An antibody meeting this site on an acyl carrier protein from Actinomycetes faces mixed chemistry. Basic, acidic and oily side chains lie close together across helices and loops, and each charge that gets buried needs a partner to replace the water it loses. Every effect described here rests on how a computed model of the interface is rated, so neither structures nor outcomes are measured.

The target sequence: MPESSDRAEVFEGLAHIISNILKIPLDRITEESRITDLALVESIKLLRIAGKMERQFGIELEDDVLFQKAPLGDIANEVVALRRAARDEQRSAA

The starting antibody Fv: VH: QVQLVQSGGEVKKPGASVKVSCKASGYTFTDHYISWVRQAPGQGLEWMGWINPLTGITNYEQKFQGRVTMTTDTSTGTAYMELRSLTSDDTAVYYCARDKYDDNSVYFDIILEVWGQGTTVTVSS VL: DIQLTQSPDSLAVSLGERATINCKSSQSLYKGPRGINLLAWYQQKPGQPPKLLIYWASKRASGVPDRFSGSGSGTDFTLTISSLQAEDVAVYYCQQYYKLRITFGGGTKVDIK

Modelled complex:
Amino acid sequence: MPESSDRAEVFEGLAHIISNILKIPLDRITEESRITDLALVESIKLLRIAGKMERQFGIELEDDVLFQKAPLGDIANEVVALRRAARDEQRSAA
Amino acid sequence: QVQLVQSGGEVKKPGASVKVSCKASGYTFTDHYISWVRQAPGQGLEWMGWINPLTGITNYEQKFQGRVTMTTDTSTGTAYMELRSLTSDDTAVYYCARDKYDDNSVYFDIILEVWGQGTTVTVSS
Amino acid sequence: DIQLTQSPDSLAVSLGERATINCKSSQSLYKGPRGINLLAWYQQKPGQPPKLLIYWASKRASGVPDRFSGSGSGTDFTLTISSLQAEDVAVYYCQQYYKLRITFGGGTKVDIK
């Protein structure tokens, strides 16, 4: 699979999750966005966002990923890296 | 009413393959992971793997890697598990199970809340 | 991978008495900072699929009687049936999902003495 299509899928999923939980229009969410710039965010909502990302992509995130105030593009890169690591683990175990 | 209904029992010869179906109803099929778990006669539960129907992402138990394929058909709400190169050690009841999830969940958990009735697969020489 | 060891393999308990089942994990199942243990308990009666009893080590699933309780953290977990009933005759399994991979314990058969 091309790496760029994996990343586009991840960012789209992240943007939809954030839009739904924070009640923010999807068109306000870009790779340069930071969650703290989009809304005042309660910690429970950050955990829900993290959990939905984990579920959608079959990965395990550290909860502090969203608390680091990183641009969403950087968060998407972390998800892509974790998906690749999970696939590589399954292949080496075969 | 949430329900998982599996295909009927099968008798197979060593070396053959089996494909078990698991028809889901009463919920949004793509919201929940499906695991496959088997149980040999008189023995315990053995996890075979899970699939996310939304994305098709799978995770297989190491001993089945290379012999198992898990798929879904979202248009019918059906999960499938195919096990190849059967031996007598594969004689078991095969279960599908849906994980526990709601929209307010703060964590991703693989807790098997709803189970199919089981499909007996017998591999005899 | 994480191994779960259940003990005892079987036990017989008088009706109305306490049954205690142990599950030991080869690695900690505690998920910080979330504060949960990645462990569940299932009941399986003869000829039936398993039924979820307990998740997060101690949270009862919907419809499960309060005589069932789970405790423990990290590597050592316990399922307790405070007053055994006839319908509780079953095999009980613990389950973990650390790193999104599932392992079951070997099971504990509970009978009435």

HC and LC mark the antibody's heavy and light chains, each numbered sequentially. Every trial mutates the template, meaning the best design so far.

Trial 1 combines HC N52→V in CDR-H2 with LC L100→H in CDR-L3. Following these mutations, the complex is predicted to be far less stable. HC N52 hydrogen bonds to the backbone of target R55 and Q56, which a valine side chain cannot do. LC L100 rests against target G58 and I59, where histidine is a more polar substitute. The variant has no reliable modelled placement, and either change could be responsible.

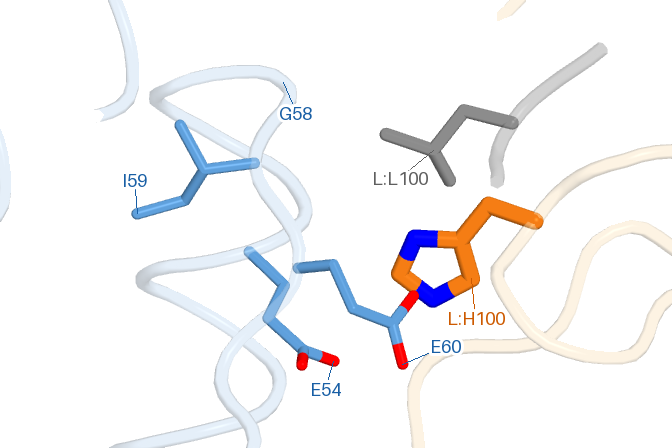
LC L100→H near target E54, G58, I59 and E60, with the old side chain gray, the new one orange and target residues blue. Throughout, dashed lines are the polar contacts of just the one model drawn; the text goes by what most predictions agree on, which may be fewer bonds.

Trial 2 makes HC K100→E and HC F108→K in CDR-H3. With both in place, predicted binding falls steeply. HC K100 only grazes target R55, whereas HC F108 lies against target E54 and R55. Trading that ring for a positive charge beside arginine is a plausible cause, though the model finds no convincing arrangement to check.

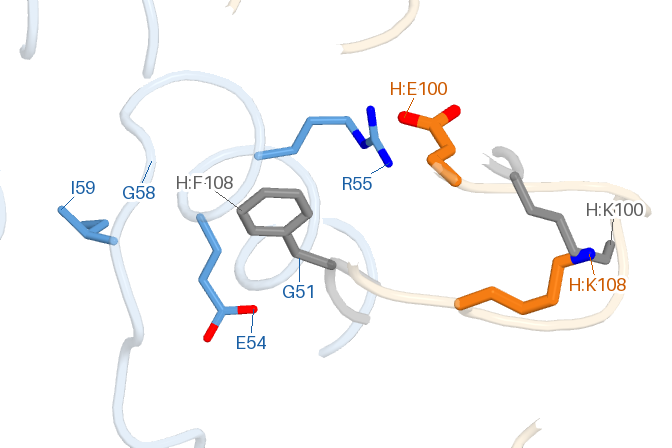
HC F108→K and HC K100→E overlaid on the template's pose, near target E54 and R55.

Trial 3 tests HC I110→L, also in CDR-H3. This variant is predicted to bind the target better, and it becomes the template. Neither side chain holds a steady contact with the target, so contacts do not explain the gain. Moving the side chain's branch point may help the loop settle.

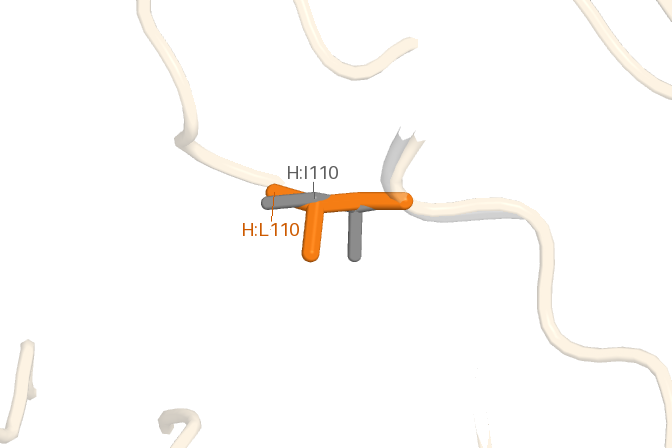
HC I110→L, with no target residue near enough to draw.

Trial 4 pairs HC I57→L in CDR-H2 with HC Y101→W in CDR-H3. If the template takes these mutations, it is expected to bind less strongly. HC I57 sits against target F57, while leucine only brushes target F57 and G58. Tryptophan leans on target K52 and R55 but lacks the tyrosine's hydrogen bond to that lysine. HC Y33 also loses its bond to the target G58 backbone. Looser packing and lost bonds may both contribute.

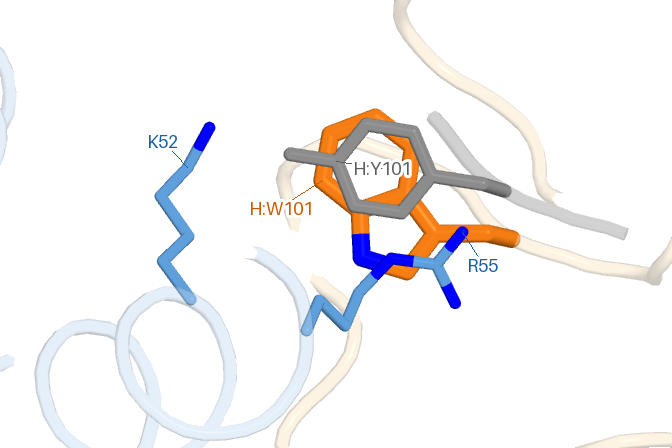
HC Y101→W beside target K52 and R55.

Trial 5 is HC N52→E alone. Placed in the template, it shifts predicted binding very unfavorably. The asparagine's bonds to the backbone of target R55 and Q56 give way to a complex too uncertain to interpret. Like the valine tried earlier, glutamate has no side-chain hydrogen bond donor, which suggests that this position needs one.

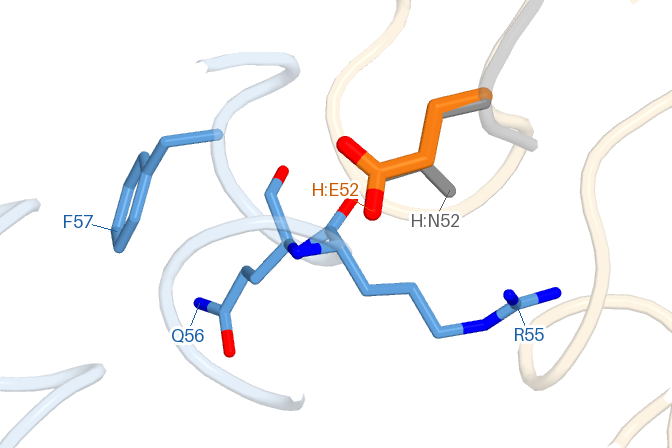
HC N52→E overlaid on the template's pose, beside target R55, Q56 and F57.

Trial 6 brings HC D31→E in CDR-H1 together with HC F108→V. Following these mutations, the modelled complex is less stable. HC E31 keeps the bond to target R55, as expected for a contact made through the antibody's backbone. Valine still touches target E54 and R55, but offers less surface than phenylalanine, which may be the cost. New contacts appear at target G58 and E60, while HC Y33 loses its bond to target G58.

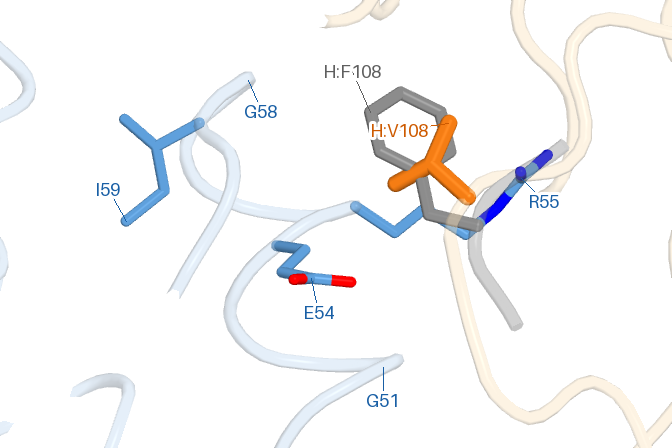
HC F108→V near target G51, E54 and R55.

Trial 7 makes HC V106→F and HC D109→L in CDR-H3, plus LC L100→P. With these in place, predicted binding drops sharply. HC V106 nestles against target I44, L47 and R48, HC D109 skims target R55, and LC L100 contacts target I59. A bulky ring could crowd the helix, and proline could distort CDR-L3, but no dependable model of this complex exists to separate the causes.

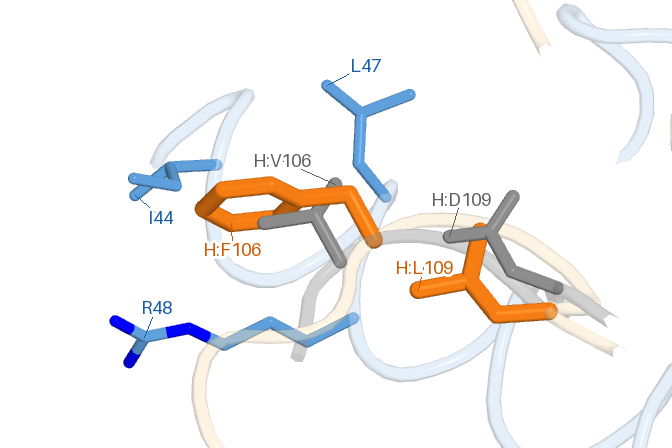
HC V106→F and HC D109→L, with target I44, L47 and R48.

Trial 8 tries LC L100→I by itself. The variant is predicted to bind worse. Isoleucine keeps the contact with target I59 and adds target E60, and LC K31 gains a salt bridge to target D63. However, HC Y33 loses its bond to target G58, and both HC N52 and HC L54 lose contacts with target Q56. Even an isomer seems able to reseat the target, so shape probably matters here as well as hydrophobicity.

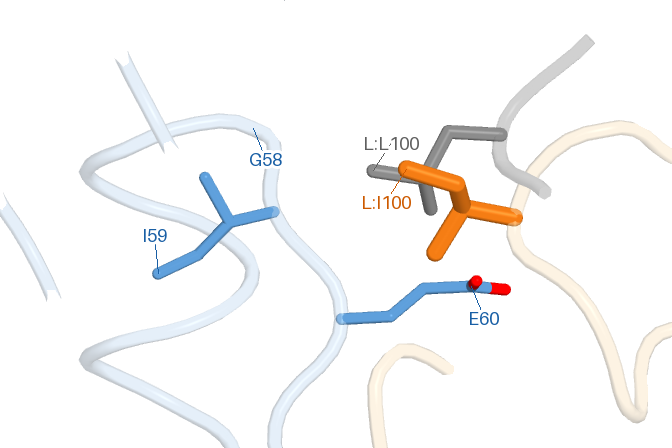
LC L100→I beside target G58, I59 and E60.

Trial 9 combines HC Y101→Q, LC P33→N in CDR-L1 and LC L100→Y. Mutated this way, the antibody is expected to bind far less strongly. In the template, HC Y101 bonds to target K52 and covers target R55, LC P33 touches target D63, and LC L100 meets target I59. All three packing surfaces become more polar or change shape, and the variant's position on the target is unresolved, so none can be singled out.

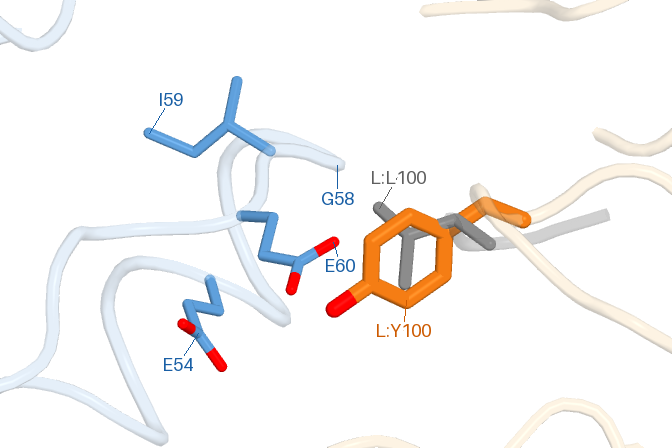
LC L100→Y near target E54, G58, I59 and E60.

Trial 10 introduces HC H32→E in CDR-H1, with HC Y101→K and HC S105→E in CDR-H3. Together they shift predicted binding strongly for the worse. HC H32 and HC S105 have only glancing contacts with target R55 and R48, respectively. Lysine replaces the tyrosine beside target K52 and R55, where it would likely be repelled. That remains an inference, since the model cannot place this variant with confidence.

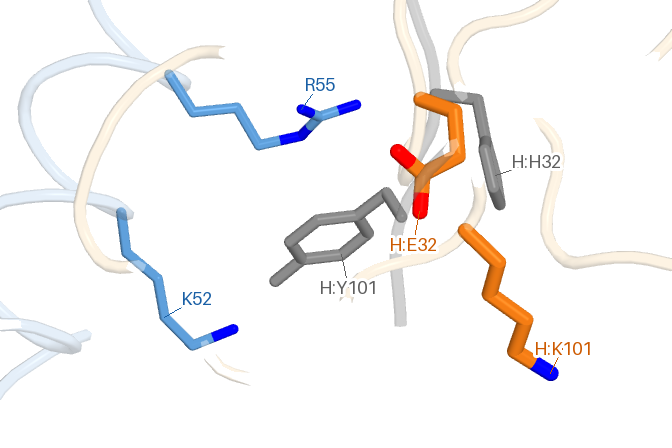
HC Y101→K and HC H32→E overlaid on the template's pose, near target K52 and R55.

Trial 11 makes HC T58→V and HC N59→D in CDR-H2, plus HC D99→S in CDR-H3. Following these mutations, the computed complex is less stable. HC position 58 stays marginal to target Q90, while HC D59 gains a hydrogen bond to it. Serine, short and neutral, gives up the salt bridge between HC D99 and target R55, and HC D103 loses its backbone bond to target R48. The lost charge pair probably outweighs the new bond.

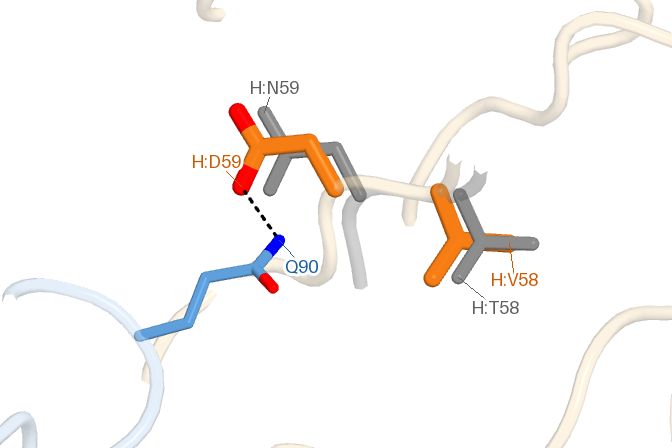
HC N59→D and HC T58→V beside target Q90.

Trial 12 pairs HC T55→S in CDR-H2 with HC S105→P. With both in place, predicted binding falls. Serine lacks the threonine's methyl group and its contact with target Q56. Proline settles against target K52, where the old serine merely brushed target R48. A few contacts form elsewhere, but HC N52 loses both bonds to the target backbone and HC L54 leaves target Q56, suggesting that CDR-H2 has loosened.

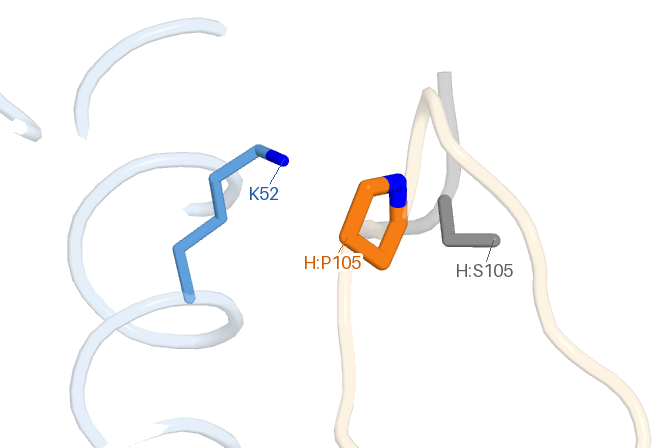
HC S105→P beside target K52.

Trial 13 makes LC P33→L and LC L38→A in CDR-L1, plus LC I102→L in CDR-L3. This variant is predicted to bind better, and all three mutations enter the template. LC L33 touches target D63 as proline does, while the other two positions have no steady target contact before or after. LC L100 gains contact with target E60, and HC L54 loses target Q56. The LC loops may fit better, but the credit cannot be divided.

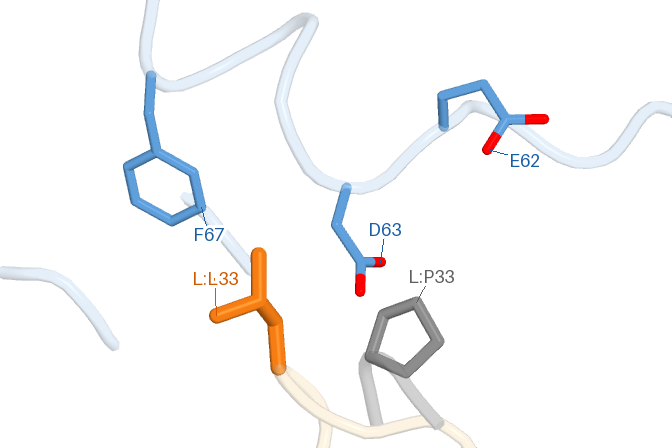
LC P33→L near target E62, D63 and F67.

Trial 14 combines HC Y107→V in CDR-H3 with LC Y97→T in CDR-L3. Given these mutations, the antibody is expected to bind more strongly, so both are kept. Neither position contacts the target consistently with either side chain. Target R48 regains a salt bridge with HC D103, seen in the starting design, and loses its packing against HC V106. Smaller residues may let CDR-H3 adjust, an indirect effect at most.

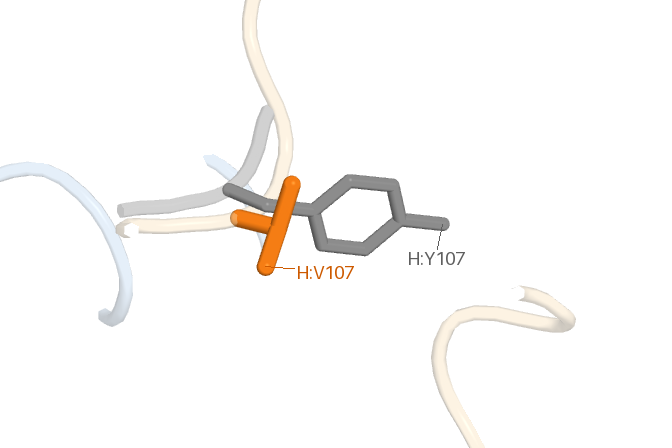
HC Y107→V, with no target residue within drawing range.

Trial 15 makes HC Y33→T in CDR-H1 and HC T55→G. Placed in the template, the pair shifts predicted binding very unfavorably. HC Y33 both lies against target R55 and bonds to its backbone, whereas threonine scarcely reaches it. Glycine gives up a faint contact with target Q56. HC N52 regains a bond to target R55, but contacts with target G58 and Q90 disappear. Losing the tyrosine is the likelier cause, though it is not tested alone.

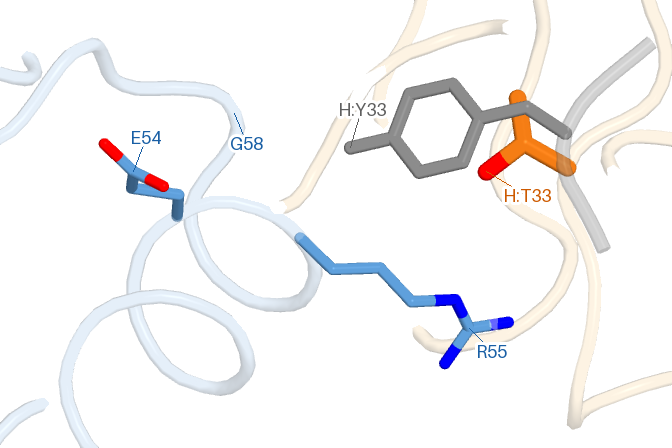
HC Y33→T near target E54, R55 and G58.

The best design is the template from trial 14, predicted to bind far better than the start, with a confidently modelled interface. It carries HC Y107→V and I110→L, and LC P33→L, L38→A, Y97→T and I102→L.

Its sequence: VH: QVQLVQSGGEVKKPGASVKVSCKASGYTFTDHYISWVRQAPGQGLEWMGWINPLTGITNYEQKFQGRVTMTTDTSTGTAYMELRSLTSDDTAVYYCARDKYDDNSVVFDLILEVWGQGTTVTVSS VL: DIQLTQSPDSLAVSLGERATINCKSSQSLYKGLRGINALAWYQQKPGQPPKLLIYWASKRASGVPDRFSGSGSGTDFTLTISSLQAEDVAVYYCQQTYKLRLTFGGGTKVDIK

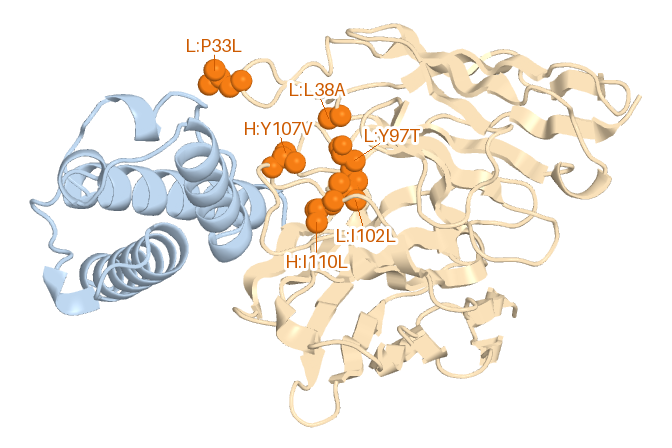
The final complex, with the target pale blue, the antibody pale orange and side chains that differ from the start as orange spheres.

For this target, the predictions favor surrounding target R55 with aromatic rings at HC Y33, Y101 and F108 and an acid at HC D99. A short donor at HC N52 suits the target Q56 backbone. Charges are met by their opposites: HC D103 pairs with target R48 and K52, LC R34 with target E54 and D63, and LC K99 with target E60. Nonpolar contacts favor fitted shapes, with HC V106 on target I44 and L47, HC I57 on target F57, LC L100 on target G58 through E60, and LC L33 on target D63 and F67.

The predictions argue against removing the HC N52 donor or reshaping LC L100 and, less directly, against shrinking the rings or putting lysine beside target R55. Five of the six retained mutations lie at positions without steady target contact, so the favored approach is to preserve the central contacts and vary the loop residues that support them.